The target is the RNA polymerase sigma-24 subunit, ECF subfamily, from Saprospirales.

Target sequence: MNPTEFKQTVLPLKDKMFRLALRMLNKREEAEDLVQEALIKLWQQHERLGEVQNLEAWVIRLTKNQCIDKLRGTKNGHKEWKEGLDWADSSPLPDAKTESADTMRKLQKMMERLPENQRLVMHLRDIEGMSYQEVADSLDLPLAQVKINLFRARQAMKNILSFVTPQA

Starting minibinder sequence: MIKLTLAYVIMLLGIILNILSDIRKALEKREREGPTPEIDARIESSIEHLIEVTETAIEMAKEYERAVRAQ

Predicted structure:
Amino acid sequence: MNPTEFKQTVLPLKDKMFRLALRMLNKREEAEDLVQEALIKLWQQHERLGEVQNLEAWVIRLTKNQCIDKLRGTKNGHKEWKEGLDWADSSPLPDAKTESADTMRKLQKMMERLPENQRLVMHLRDIEGMSYQEVADSLDLPLAQVKINLFRARQAMKNILSFVTPQA
Amino acid sequence: MIKLTLAYVIMLLGIILNILSDIRKALEKREREGPTPEIDARIESSIEHLIEVTETAIEMAKEYERAVRAQ
């Protein structure tokens, strides 16, 4: 892949890479740095990019893997900060009222209770609009597992929000 | 909890608007550059996605209605 092809096909994915990195890392500056590092790695692998069957899924997979590696480094060094607040800047809220904003923050905190694969599948499918196969390729999951995790994520949200007294 | 259910429905409506914007952009690209399997597949995937999110929003709106009536 030459520089012109890279600019036309890979660079447009930068915003998707950033939104995923922000969701996984919960820190804007770290997500920005990670996306830059990922773009450098993609350029270093540019000969392979011409052979990739699904470029978007491959780019997102690389971004996810780098986020996982960064989070493993953080766990080794012990995580000591409040990370949930940084993602609020990217909220797709239709209403800016103070009471509405407080309710939306509570909703987002409840969404963080989802297991990681359920969160990632829902993000890539619902926020990024990726196909089931693209999500499967990005997350290195069988297609059936993507569908199961999405179903489970949607059920978990329904259960959390409907909040009928749970059976003990 | 009733307020959180409504907030989630509103969030899903925002996602629906974003999907519609993506479909419009893909149709503009298709008109400008002509149809390709890639562009057509993206439009189809976006429509499938729109149906799924809309079904979820309707489901959650029904849960909201049930919760309000049970008060």

All structures and outcomes here are computed predictions, not laboratory measurements.

How does the starting binder fare with Met1Tyr/Tyr8Phe/Glu48Trp?

Prediction: The candidate ranks lower, so the start remains the parent sequence. In the parent, binder Met1 rests on target Met110, Tyr8 in helix 1 packs against target Leu107, Met157 and Leu161, and Glu48 in helix 2 grazes target Arg125 and Tyr132. The candidate cannot be placed reliably, and no single replacement can be blamed.

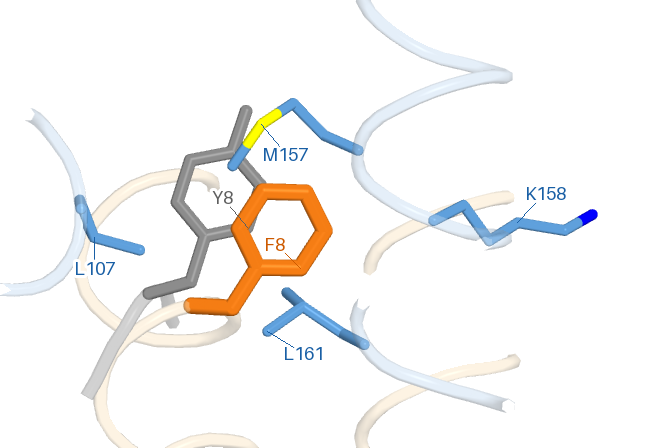
Tyr8Phe is shown with the old side chain in gray, the new one in orange, and target Leu107, Met157, Lys158 and Leu161 in blue. Here and below, any dashes link polar atoms that lie close in one sampled model; some don't hold up in repeat predictions, and the text doesn't count them.

What does Tyr8Thr do on its own?

Prediction: Predicted affinity decreases, and the replacement is dropped. Threonine is short and branched, probably unable to span target Leu107, Met157 and Leu161 as the tyrosine ring does, although its own contacts are uncertain.

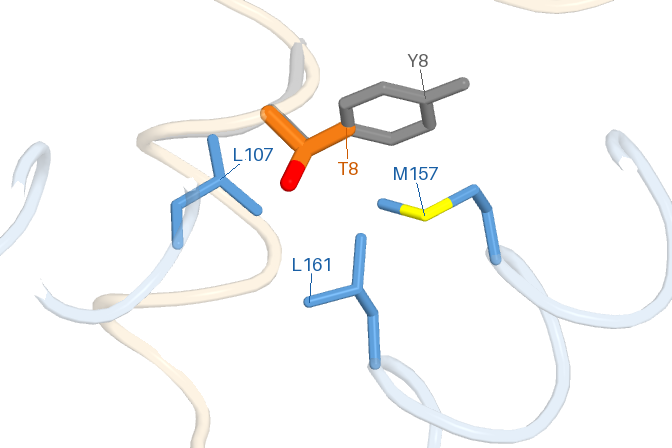
Tyr8Thr is overlaid on the parent's pose beside target Leu107, Met157 and Leu161.

What follows from Leu4Met/Arg42Ile/Glu48His, which alters both binder helices?

Prediction: This combination underperforms in silico and is set aside. The parent's Leu4 lies against target Thr103, Lys106, Leu107 and Met110, while its Arg42 pairs with target Glu56 near the like charge of target Lys16. A more flexible chain at position 4 or the loss of that salt bridge could matter, as could His48, but the replacements are not tested separately and no dependable pose emerges.

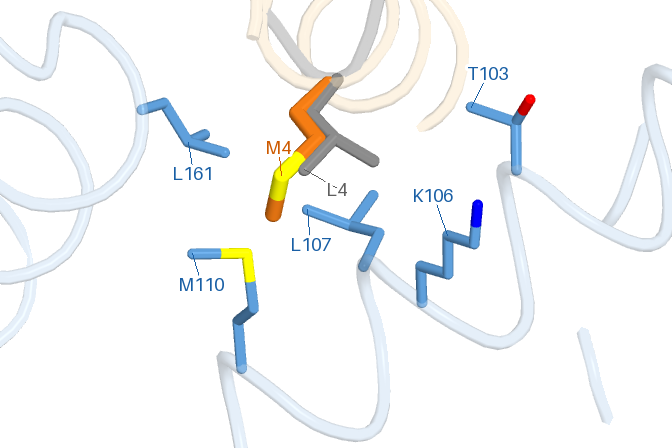
Leu4Met is overlaid on the parent's pose among target Thr103, Lys106, Leu107, Met110 and Leu161.

How does His49Arg, in helix 2, compare with the parent sequence?

Prediction: The two rank about equally, and histidine stays. Both side chains hydrogen-bond to the backbone of target Arg125 and Asp126 and pack against Arg125. Arginine gives up the packing and side-chain hydrogen bond with Asp126 but reaches target Gly129, apparently an even trade here.

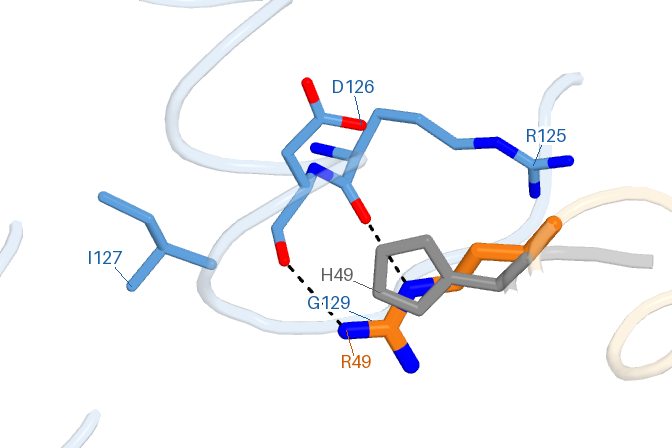
His49Arg appears with target Arg125, Asp126, Ile127 and Gly129.

What is the effect of Tyr8Met in helix 1?

Prediction: The candidate is expected to be a weaker binder, so Tyr8 remains. Methionine is hydrophobic, like target Leu107, Met157 and Leu161, yet it yields no trustworthy arrangement of the complex. This suggests that the patch favors tyrosine's shape and rigidity as well as its nonpolar surface.

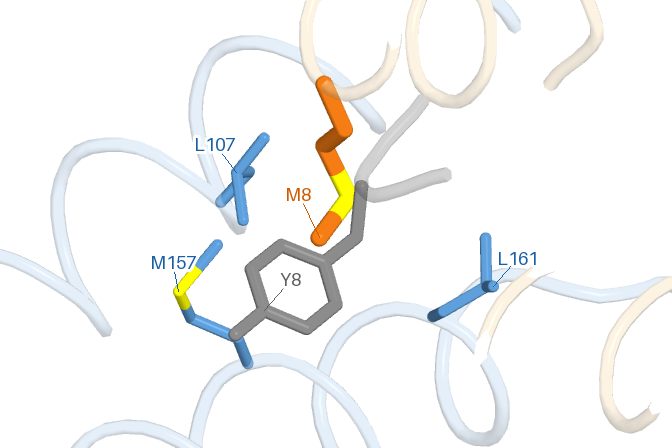
Tyr8Met is drawn beside target Leu107, Met157 and Leu161.

Where does Tyr8Phe/Glu52Lys/Met60Arg rank?

Prediction: It ranks below the parent sequence and is discarded. The parent's Glu52 forms salt bridges with target Arg125 and Arg154 and a hydrogen bond with target Tyr132, while its Met60 lies against target Lys158 and Leu161. New positive charges near these basic residues may be repelled. However, binder position 8 also loses its hydroxyl, and the candidate's placement is uncertain.

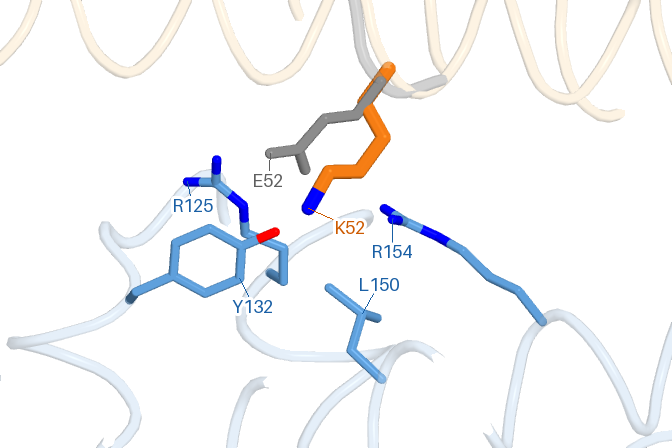
Glu52Lys is overlaid on the parent's pose with target Arg125, Tyr132, Leu150 and Arg154.

What happens with Ala67Gln, near the end of helix 2?

Prediction: Predicted affinity increases greatly, and this candidate becomes the parent sequence. Alanine makes no lasting contact, whereas glutamine hydrogen-bonds to the backbone of target Leu161 and to target Thr165, against which it also packs. Its longer side chain and polar amide plausibly fasten this end of the helix to groups that alanine cannot engage.

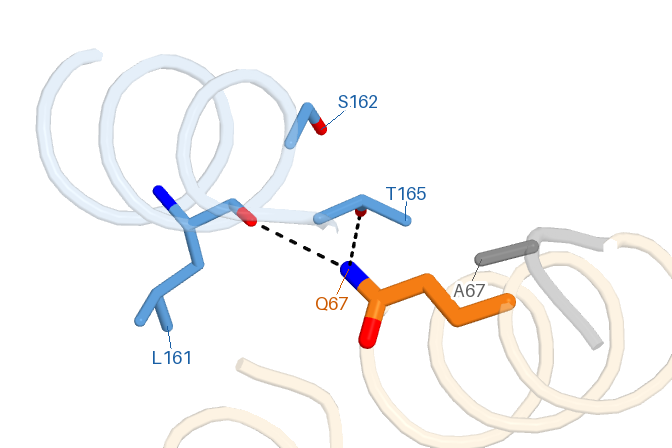
Ala67Gln is shown with target Leu161, Ser162 and Thr165.

With Gln67 in place, how does the binder respond to Tyr8Trp?

Prediction: The replacement is predicted to destabilize the complex severely and is not kept. Tryptophan is still aromatic, but its double ring may fit poorly where tyrosine meets target Leu107, Met157 and Leu161. No reliable pose is available to confirm this.

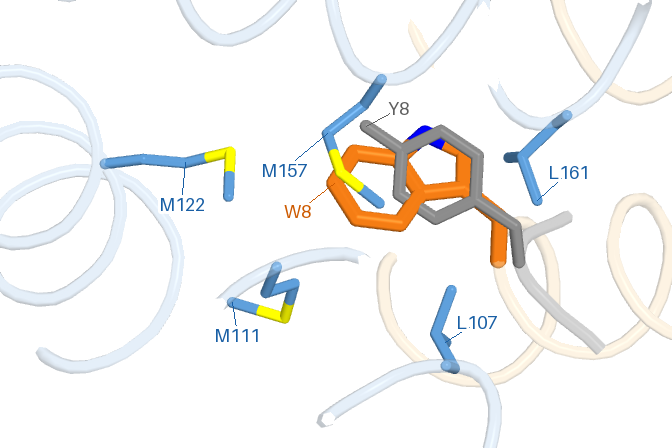
Tyr8Trp appears among target Leu107, Met111, Met122, Met157 and Leu161.

What comes of introducing three tyrosines with Ala7Tyr/Glu48Tyr/Glu52Tyr?

Prediction: The candidate ranks far lower, leaving the parent sequence unchanged. The parent's Ala7 skims target Thr103, Met104 and Leu107, and both glutamates lean on target Tyr132. Binder Glu52 also hydrogen-bonds to that tyrosine and pairs with target Arg125 and Arg154. Lost charge and added bulk are both possible causes, but the new contacts cannot be established.

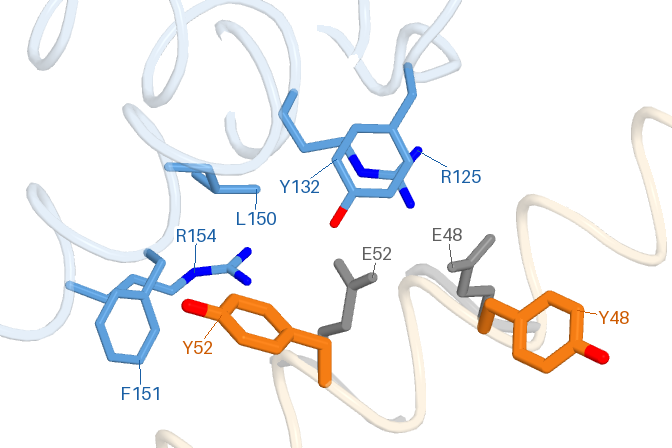
Glu48Tyr/Glu52Tyr is overlaid on the parent's pose near target Arg125, Tyr132, Leu150, Phe151 and Arg154.

How does Tyr8Met fare in a binder that carries Gln67?

Prediction: Predicted affinity decreases sharply, and tyrosine is retained. Once again, the complex has no well-defined arrangement. The hydrogen bonds available to binder Gln67 apparently cannot make up for removing the ring from target Leu107, Met157 and Leu161.

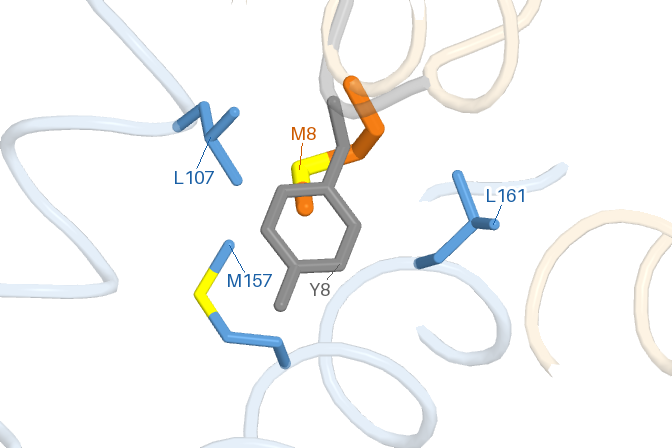
Tyr8Met is shown with target Leu107, Met157 and Leu161.

What is the combined effect of Met1Ser/Lys3Pro/Ile47Thr?

Prediction: The candidate outperforms the parent sequence in silico, and all three replacements carry forward. Binder Ser1 brushes target Val164 and Thr165, as methionine does in the parent, and also Leu161. Binder Pro3 exchanges lysine's salt bridge with target Glu99 for a faint contact with Thr103, and position 47 has no steady contact in either form. Elsewhere, binder Thr56 gains packing against target Arg154 as binder Glu52 loses its salt bridge there. Proline is often tolerated at the start of a helix, but these contacts do not clearly explain the gain.

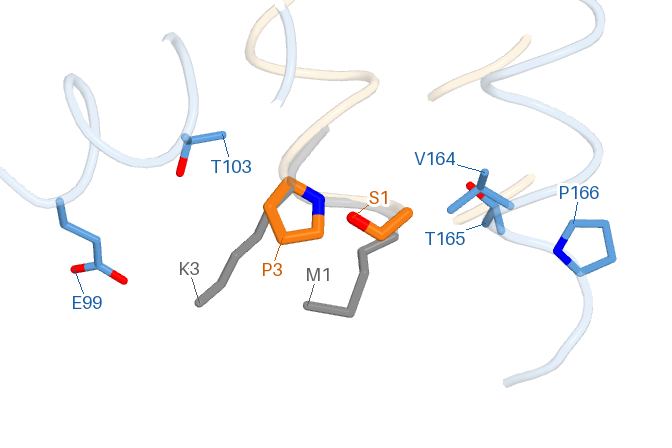
Met1Ser/Lys3Pro is drawn with target Glu99, Thr103, Val164, Thr165 and Pro166.

How does Ile15His, in helix 1, affect this new parent sequence?

Prediction: A much weaker binder is expected, so Ile15 stays. Isoleucine packs against target Asp126, while the histidine candidate cannot be positioned with confidence. A flat, polar ring may be a poor substitute for that branched, nonpolar surface, even beside an acidic residue.

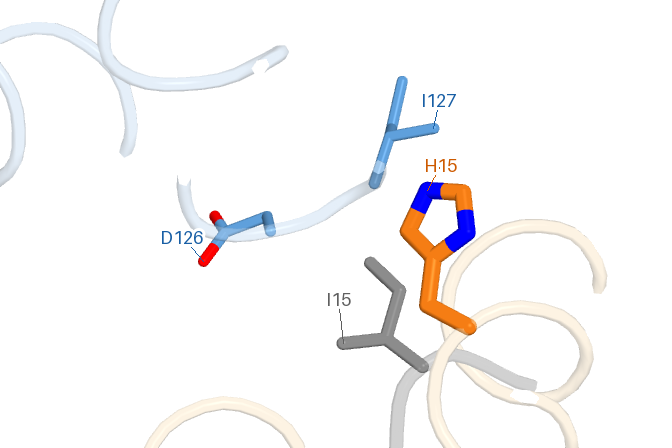
Ile15His appears beside target Asp126 and Ile127.

What does Ser45Ala do in helix 2?

Prediction: It is predicted to destabilize the complex and is not adopted. Serine hydrogen-bonds to target Arg125, which alanine only grazes. Binder Glu52 regains its salt bridge with target Arg154, but binder Leu4, Glu48 and Gln67 lose interactions with target Met110, Tyr132 and Thr165, respectively. A polar group at position 45 may therefore help seat the whole binder.

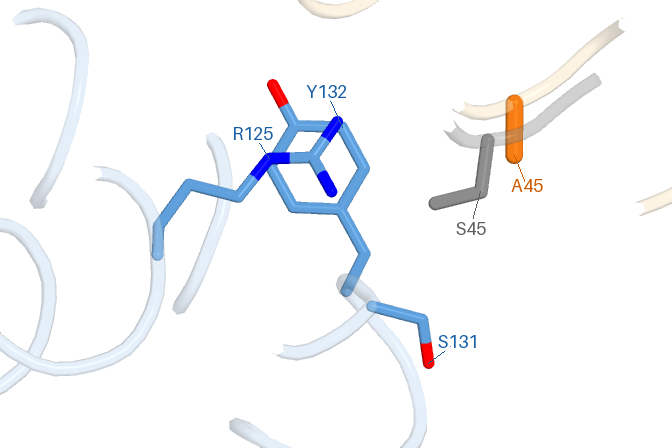
Ser45Ala is shown with target Arg125, Ser131 and Tyr132.

Where does Ile15Val stand against the parent sequence?

Prediction: It ranks lower, and isoleucine is kept. Valine still touches target Asp126, but binder Ser45 loses its hydrogen bond to target Arg125, and binder Glu48 and Thr56 no longer pack against target Tyr132 and Arg154. The shorter side chain may shift how helix 2 meets the target.

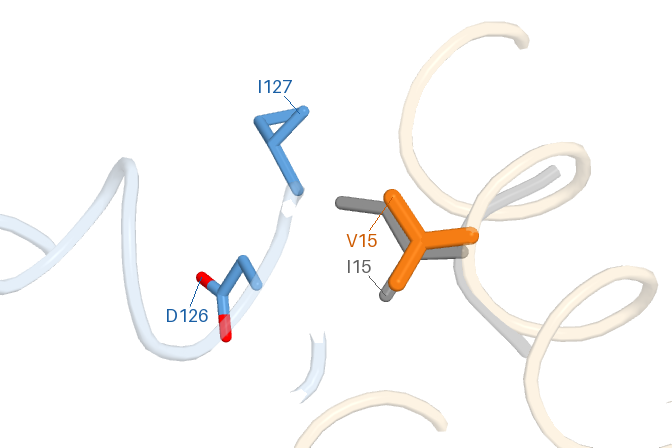
Ile15Val is drawn next to target Asp126 and Ile127.

What is the outcome of Arg42Tyr in helix 2?

Prediction: The candidate underperforms by a wide margin in silico and is dropped. In this parent, binder Arg42 forms a salt bridge with target Glu134. Neutral tyrosine finds no steady partner, and binder Thr56 also loses its packing against target Arg154. The charge pair seems to be an important anchor.

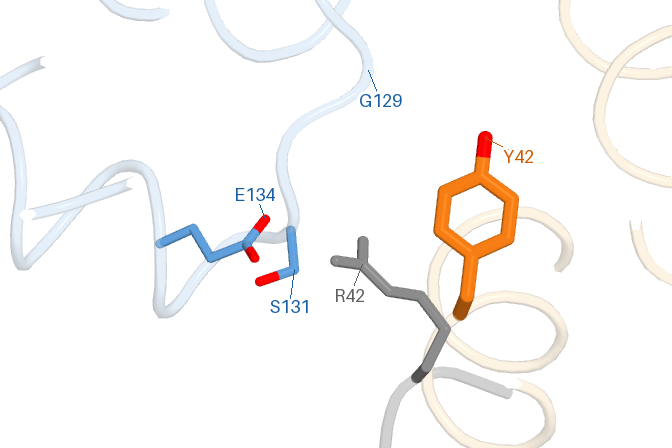
Arg42Tyr appears with target Gly129, Ser131 and Glu134.

What does His49Arg do in the current parent sequence?

Prediction: Predicted affinity now decreases steeply, so histidine remains. Arginine again bonds to the backbone of target Arg125 and Asp126 and reaches Gly129, while giving up histidine's packing and side-chain bond with Asp126. Binder Glu48 and Glu52 gain salt bridges with target Arg125 and Arg154, but binder Ile15 moves from target Asp126 to Ile127, and binder Arg42 parts from target Glu134. The starting binder has no such Glu134 pair to lose, which may explain why the same replacement is neutral there.

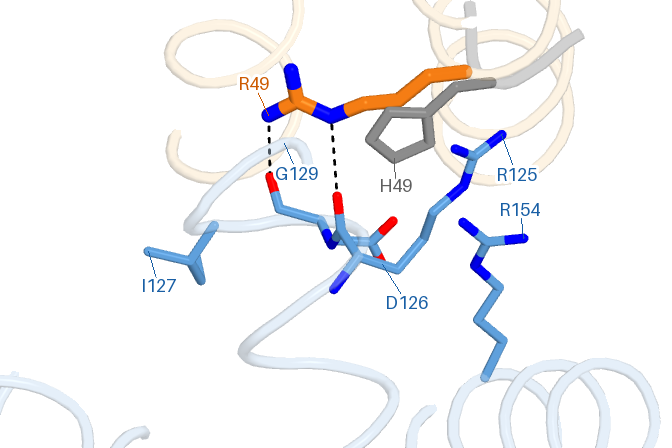
His49Arg is shown among target Arg125, Asp126, Ile127, Gly129 and Arg154.

How does the binder respond to Ile2Leu, at the start of helix 1?

Prediction: Predicted affinity is essentially unchanged, and the parent sequence stands. Isoleucine only skims target Thr165, and leucine makes no persistent contact, so this position appears peripheral. Binder Glu52 recovers its salt bridge with target Arg154 without evident benefit.

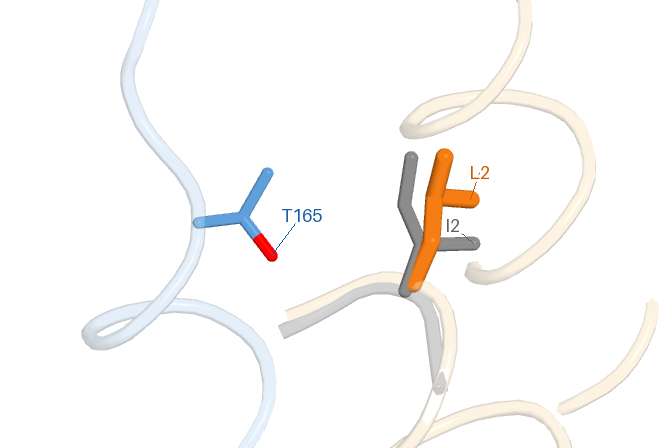
Ile2Leu is drawn with target Thr165.

What follows from Ser45Asp in helix 2?

Prediction: The replacement is predicted to stabilize the complex and joins the parent sequence. Where serine offers a hydrogen bond to target Arg125, aspartate makes both a salt bridge and a backbone hydrogen bond with it. It also packs against target Ser131 and bonds to the backbone of target Tyr132. A short, negatively charged side chain seems to suit this site well enough to outweigh the loss of binder Glu52's salt bridge with target Arg125 and binder Glu59's packing and salt bridge with target Lys158.

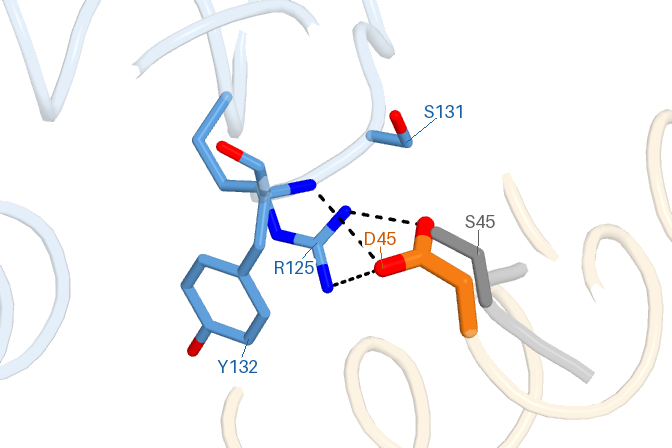
Ser45Asp appears beside target Arg125, Ser131 and Tyr132.

What is the effect of Ala7Leu in helix 1?

Prediction: The candidate ranks about level with the parent sequence, which keeps alanine. Leucine settles against target Thr103, Met104 and Leu107, which alanine hardly reaches. Meanwhile, binder Gln67 loses its hydrogen bond to target Thr165, perhaps cancelling the benefit of the added packing.

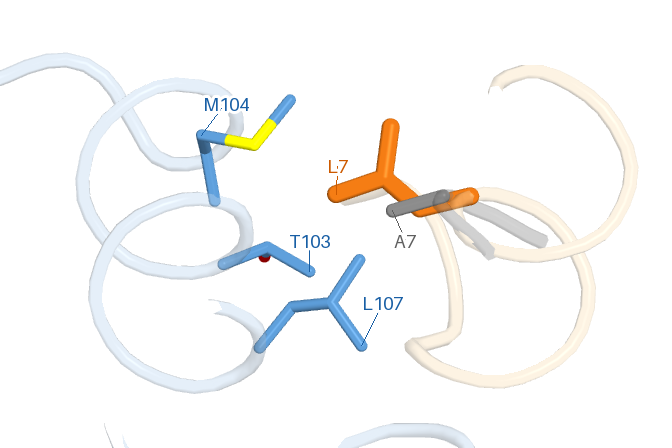
Ala7Leu is shown with target Thr103, Met104 and Leu107.

The best design overall carries Met1Ser/Lys3Pro/Ser45Asp/Ile47Thr/Ala67Gln. It ranks far above the start, and its interface is predicted with confidence.

Final sequence: SIPLTLAYVIMLLGIILNILSDIRKALEKREREGPTPEIDARIEDSTEHLIEVTETAIEMAKEYERQVRAQ

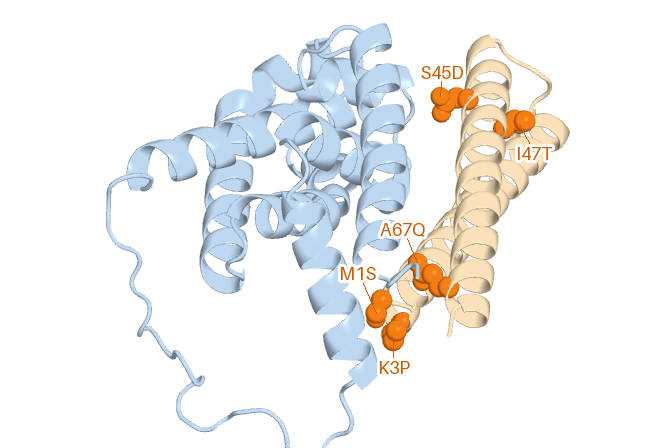
The whole final complex is shown with the target in pale blue, the binder in pale orange, and the side chains that differ from the start as orange spheres.

Against this target, the predictions favor a largely nonpolar face on binder helix 1. Leu4 covers target Thr103, Lys106 and Leu107, Met11 meets target Met111, and Tyr8 lies across target Leu107, Met157 and Leu161. Tyrosine outranks threonine, methionine and tryptophan there, while phenylalanine is tested only in combinations, both of which rank lower. At binder position 15, isoleucine is preferred to valine and strongly preferred to histidine.

On helix 2, they favor well-placed charges and hydrogen bonds: positive Arg42 for target Glu134, short acidic Asp45 for target Arg125, His49 for target Asp126, and the long amide of Gln67 for target Leu161 and Thr165. Binder Glu48 and Glu52 rest against target Tyr132, with Glu48 also pairing with target Lys147. Binder Thr56, Met60 and Glu63 complete the face along target Arg154, Lys158, Leu161 and Ser162.

The predictions argue against tyrosine at binder position 42, alanine at 45 and arginine at 49, and less certainly against positive charges at 52 and 60. Extra packing or an extra salt bridge does not ensure higher predicted affinity, especially when an existing anchor is lost elsewhere.